# Fitting a nanobody to a YdhG-like protein

Our target was a YdhG-like domain-containing protein from Flavobacterium, and the sequence may represent just one domain of it.

Target: MSNPQKIKFKSVADFLKSLPSGEWEIVELLRELIFETVPEVNERLAYNVPFFYRNRRLAFIWPASVPWGNIKEGVALGFMHGNALLEMGAKPGSKVVRIVFKSVAEVDRDLVRQLLYEAVQNDNQFGKA

The site combined aromatic side chains, several arginines and the target's N-terminus, mostly on strands and loops. The binder was a 120-residue nanobody, numbered here sequentially along its chain.

Starting design: QVQLQESGGGLVQAGGSLRLSCAASGSFSGFLEMGWYRQAPGKEREQVAGIGLFGGTYYADSVKGRFTISRDNDTVYLQMNSLKPEDTAVYYCAAEADSDVKTGEDIAYWGQGTQVTVSS

Co-folded model of the target and the binder:
């Protein structure tokens, strides 16, 4: 598959430097919550945005300023293995779900921790011994 | 573990239309990118179209305006209109890996291919 984006960040640090301040604050808060809640994740760029791996890709952070996220404003926190708390209004069969935050004030830390906890539980199905 | 299954190929007259579908089965998470490649006799496989997680699309110049890729979760479609004899090829569905990858490995799963033949 080709990456149709014209820009390629070399690192998460370069990605962070590219962000408008409003997005930067949201991204840093979400990254903090991810590392606190799931300390074993590996963070790597895909499509110029952070993806978080455990057994497989379980979550991502996609700011509106990076193309191809189909986000008009704010920062998306997304999950690759579904998430029941987000799926209650979603179409059946969707595996990729997300929530968009337009400001730091919109980030409910307890909700985000719950979303991450479920993401880990879902990811466990790929690493079962 | 993951299988991609194409359908919708066949024989069609020039100017006609076909709709290809590809469904994924097995044990997988969501795919970042899915797409269609084709290989004509004696030619290298080329990417025809791609679609990202949230609908960003790519088309080869040779098919722009005639082909439309779309996606519903892990099912990908290619609507092929105004078909030309030059579109004759085996069309392959492809999906990007959903596992931890050290490098920019873009393709992890391939379908077996479906023949599209456009008669003049």

Every structure and binding effect you will meet was computed, not measured. Each variant was built on the best design so far, the reference, and compared with it.

## The CDR2 and CDR1 contacts

We began with F54T, and the resulting binder was predicted to be looser than the reference. In CDR2, F54 had rested against target F60, W62, G69, V96 and R98. The variant had no reliable pose, perhaps because threonine was too small and polar for that patch.

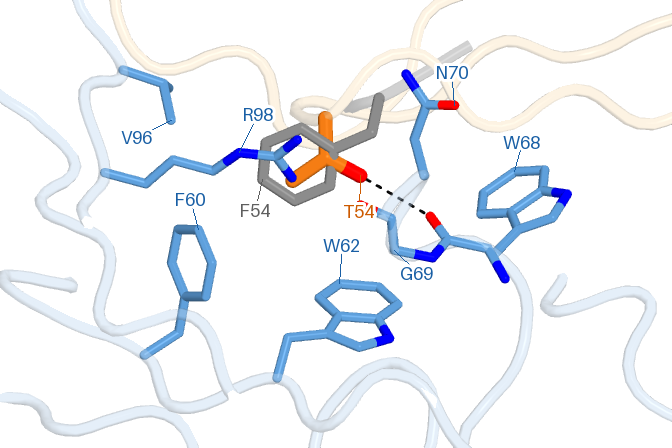
F54T near target F60, W62 and V96, with the old side chain gray, the new one orange and target residues blue. The close-ups each come from a single predicted structure, whose polar contacts are dashed; the discussion ignores those that don't recur across predictions.

Next, F28L: a probable impairment of binding. This CDR1 phenylalanine had only grazed target R56, K95 and F126, which hardly explained why the leucine variant could not be placed with confidence.

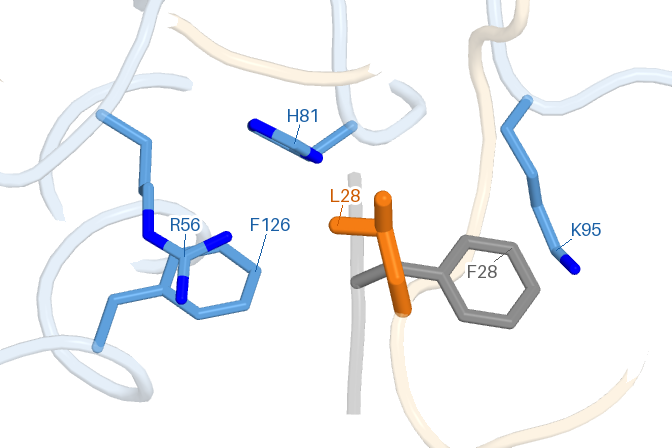
F28L near target R56, K95 and F126.

E33L with M34Y appeared, in the model, to impair binding. Binder E33 had lain against target M1 and hydrogen-bonded to Y47, while M34 only brushed M1. No dependable pose emerged. Leucine could not make that bond, but the bulky tyrosine may also have mattered.

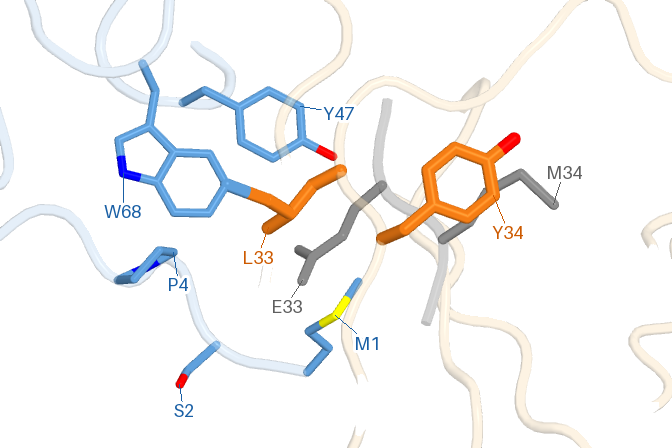
E33L and M34Y near target M1 and Y47.

## CDR3 and the arginines

As a result of S29A, E96L and D98K, predicted affinity decreased. Binder S29 and E96 had made only glancing contacts, but D98, in CDR3, had formed a salt bridge with target R56. Lysine there might have been repelled, though three mutations and an uncertain pose left the cause open.

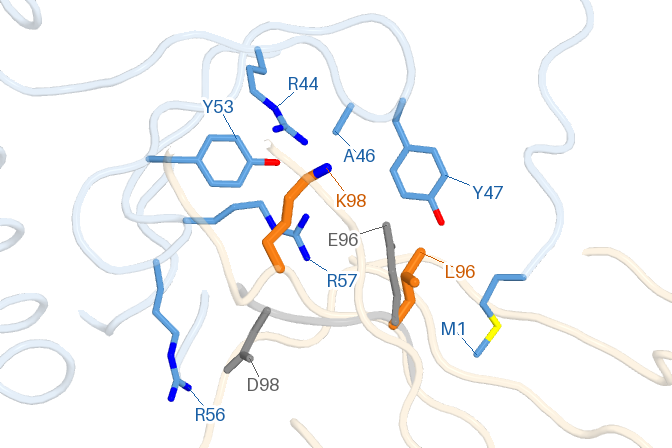
D98K and E96L laid onto the earlier pose, near target Y47, R56 and R57.

For D98Y, D106E and I107L, the computed outcome against the reference was a loss. Again the pose was unresolved. Binder D106 and I107 had held no steady contact, so the missing charge opposite target R56 was a plausible, unproven explanation.

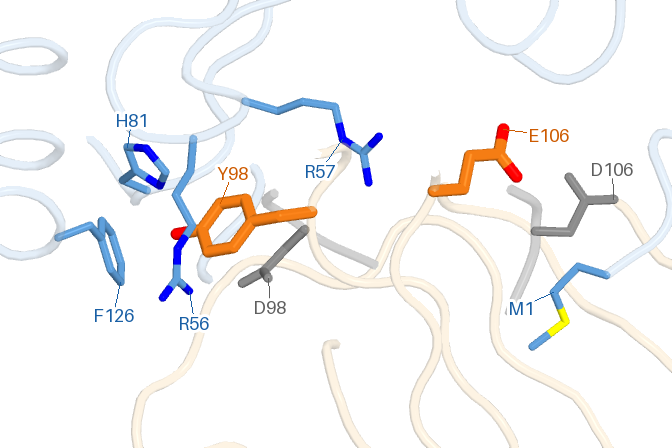
D98Y and D106E laid onto the earlier pose, near target R56 and R57.

## Around the target's Y47 and F51

Then came L32V, giving a binder predicted to be looser. In CDR1, L32 had nestled against target Y47, F51 and R57. With valine there was no trustworthy pose, suggesting that the shorter, branched side chain lacked the reach.

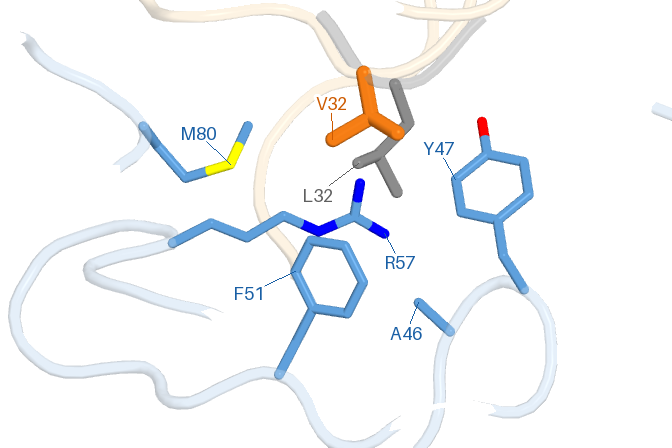
L32V near target Y47, F51 and R57.

L32E with A95M: another probable impairment, without a settled pose. Glutamate may have been poorly tolerated among the target's aromatic rings. But binder A95, which had just skimmed target M1, also grew considerably, and the two effects could not be separated.

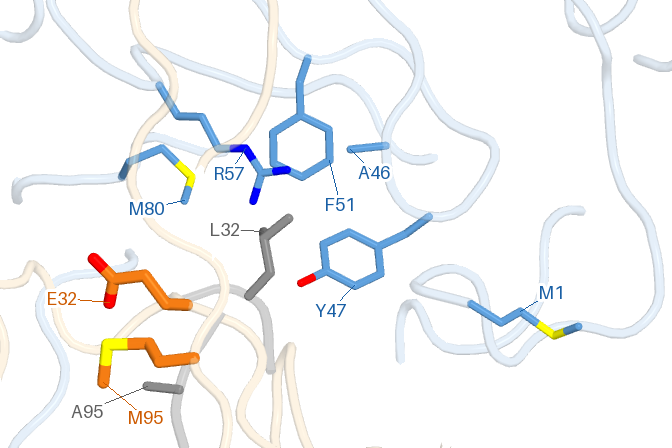
L32E and A95M near target M1, Y47 and F51.

F31I, L32M and G52N together appeared to improve modelled binding, and this variant became the reference. Binder M32 kept target Y47 and F51 and exchanged R57 for M80, as might suit a long, flexible, nonpolar chain. Where glycine had made no steady contact, binder N52 lay against target W68 and hydrogen-bonded to its backbone. Position 31 stayed out of steady contact. Binder E33 also gained W68, and F54 a backbone bond to target N70. No single mutation could claim the credit.

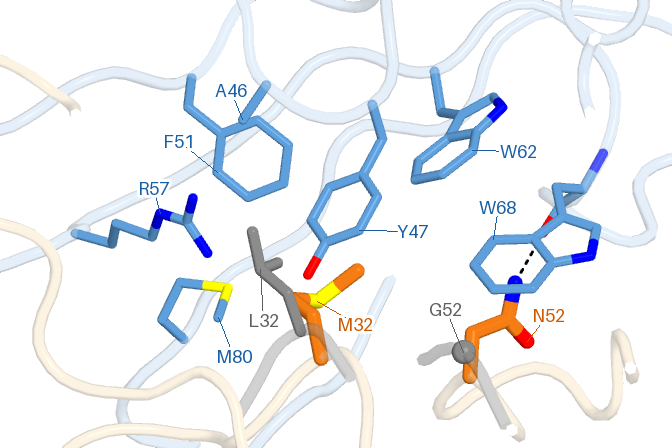
L32M and G52N near target Y47, F51, W68 and M80.

## Along CDR1 and CDR2

With S29F, predicted affinity held, so the reference stood. Serine had brushed several target residues, whereas phenylalanine settled against R56 and F126. Binder Q47 and Y58 lost their contacts with target S2, possibly cancelling the benefit.

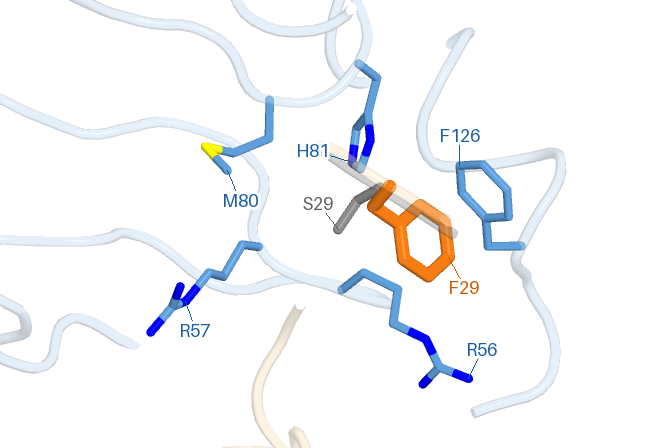
S29F near target R56 and F126.

The computed outcome for F54L with A95G was a large loss. Binder F54 had covered the target's F60 and W62 patch, while A95 had scarcely met M1. With no credible pose, either the smaller leucine or a glycine loosening the base of CDR3 could have been responsible.

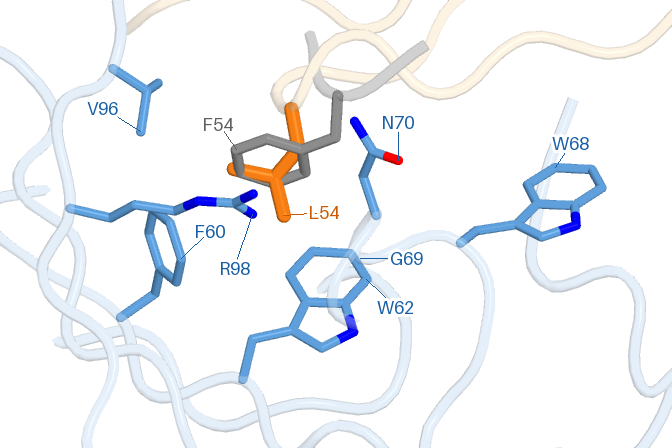
F54L near target F60, W62 and V96.

F28Q gave a binder predicted to be about as tight as the reference, and was not kept. Phenylalanine had by now been leaning on target K95; glutamine met F126 instead, while binder E33 and N52 stopped resting on W68. An aromatic ring seemed dispensable here, leaving the earlier leucine result unexplained.

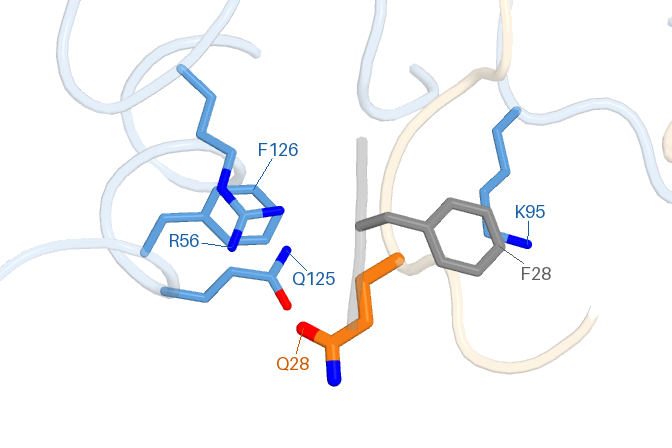
F28Q near target K95 and F126.

Now F54L alone: a probable improvement, and our new reference. Leucine kept target F60, W62 and G69 and the backbone bond to N70, but gave up V96 and R98. Binder S29, M32 and L53 gained contacts with target R56, R57 and Y47 respectively, although others, including those to K95 and M80, were lost. Perhaps leucine, nonpolar enough where threonine was not, let the loops settle differently. This also implicated A95G in the earlier pair's loss.

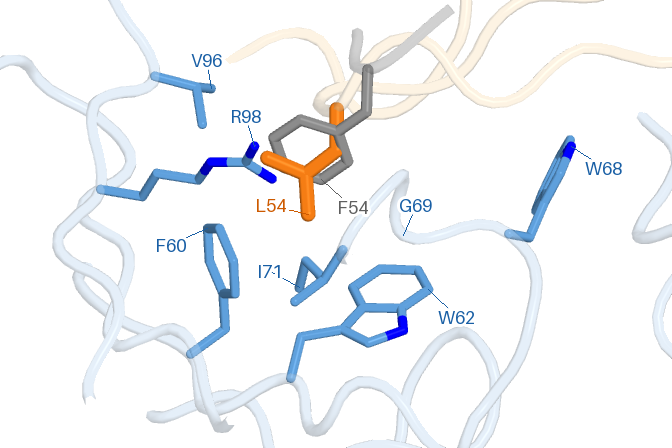
F54L near target F60, W62 and G69.

G30F with D98N appeared to impair modelled binding severely. Binder G30 had grazed target M80 and H81, and phenylalanine now pressed on M80, K95 and V96. Binder D98 had only brushed R56 in this reference, and asparagine met R57 instead. Meanwhile binder L53 lost target Y47 and F60, and G55 its backbone bond to N70, suggesting that CDR2 had shifted.

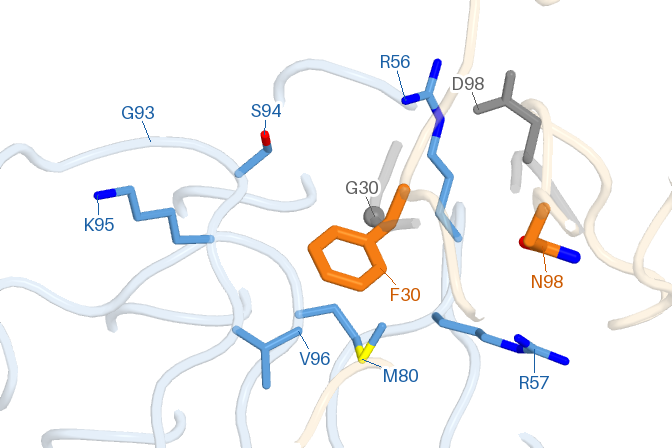
G30F and D98N near target R57, M80, K95 and V96.

## The CDR3 flank and neighboring loops

After D106L, predicted affinity held, and the aspartate stayed. It had by now formed a salt bridge with target R57, which leucine traded for contact with Y47. Binder D98 took up a bridge to R57, which may have compensated.

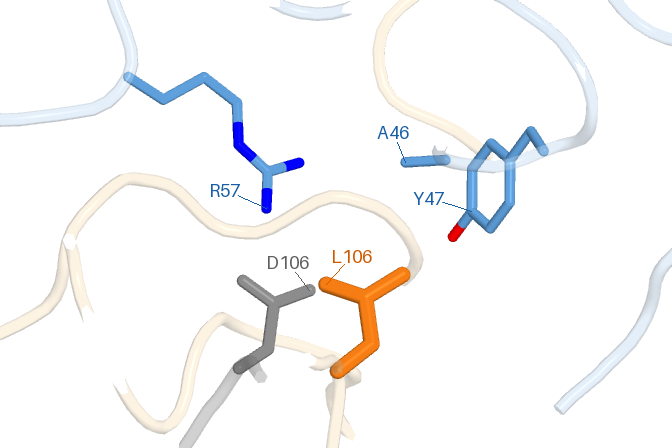
D106L near target Y47 and R57.

For T57R with V101W, the computed outcome was a loss. Binder T57 had made a backbone hydrogen bond to target W68, which the arginine barely reached. Binder V101 had a backbone bond to target R44 and lay against N55; tryptophan found no steady partner. Although binder T103 picked up R44, the larger side chains seemed to fit poorly, individually or together.

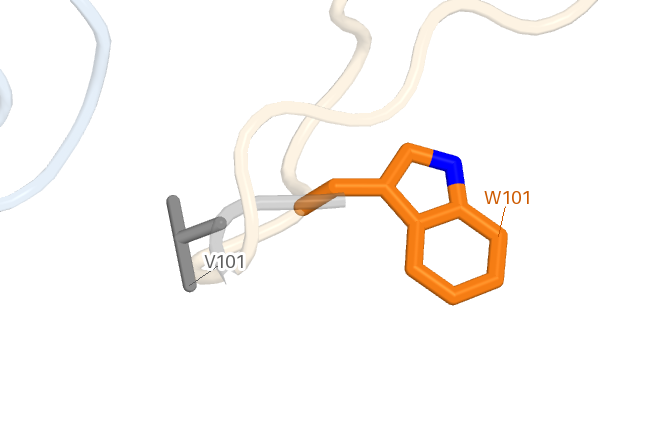
V101W, with the old binder laid onto the new pose and no target residue close enough to draw.

G30F by itself produced a binder predicted to be looser. The ring again met target M80, K95 and V96, and despite new polar contacts elsewhere, binder G55 again lost its bond to target N70. Perhaps the loop needed glycine's small size or flexibility. The loss was milder than with D98N included, suggesting that removing that charge had added a cost.

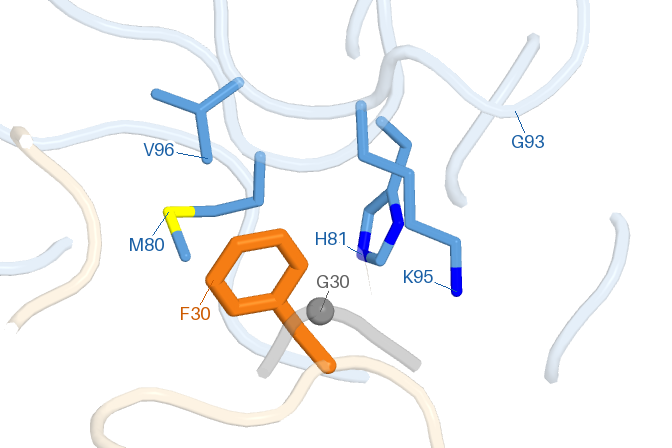
G30F near target M80, K95 and V96.

S29F with D100P: a probable improvement, and it was carried forward. Binder F29 rested on target R56 and F126, as serine already did in this reference. D100 had lacked a steady partner, but P100 and its neighbor S99 both made backbone hydrogen bonds to R56, while binder T103 engaged target R44 and R56. Some contacts went, including the G55 bond to target N70, so that bond was evidently not essential. Proline may have stiffened CDR3 in a useful shape. S29F alone had been neutral, but on an earlier reference, so the credit stayed with the pair.

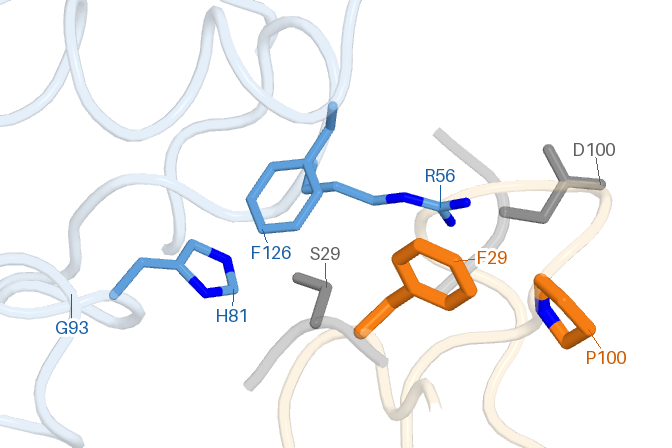
S29F and D100P near target R56 and F126.

## What the target wants

That variant was the best overall, carrying S29F, F31I, L32M, G52N, F54L and D100P. It was predicted to bind far better than the start, with a confidently modelled interface.

Final design: QVQLQESGGGLVQAGGSLRLSCAASGSFFGIMEMGWYRQAPGKEREQVAGINLLGGTYYADSVKGRFTISRDNDTVYLQMNSLKPEDTAVYYCAAEADSPVKTGEDIAYWGQGTQVTVSS

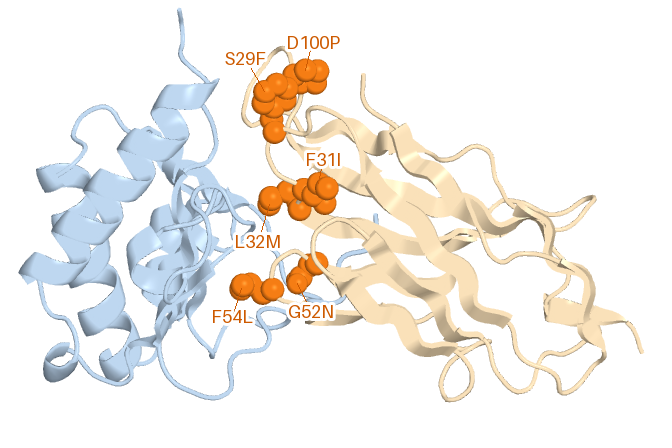
The final complex, with the target pale blue, the binder pale orange and side chains that differ from the start as orange spheres.

The predictions favored a nonpolar center: methionine at binder position 32 against target Y47 and F51, and leucines at 53 and 54 reaching F60 and, between them, W62, M80 and V96. Around it, the favored design placed binder N52 and the CDR2 backbone against target W68, E33 on M1 and W68, and F29 on R56 and F126. Its CDR3 answered the target's arginines with acids at 98 and 106 and backbone bonds from S99, P100 and T103, although the acid at 106 was replaceable.

The predictions disfavored threonine at binder position 54, valine at 32, leucine at 28, phenylalanine at 30 and, alongside L54, glycine at 95. Less certainly, since these came only in combinations, they argued against removing the acids at 33 or 98, putting charge at 32, or enlarging 57 and 101. Fit seemed to matter more than bulk.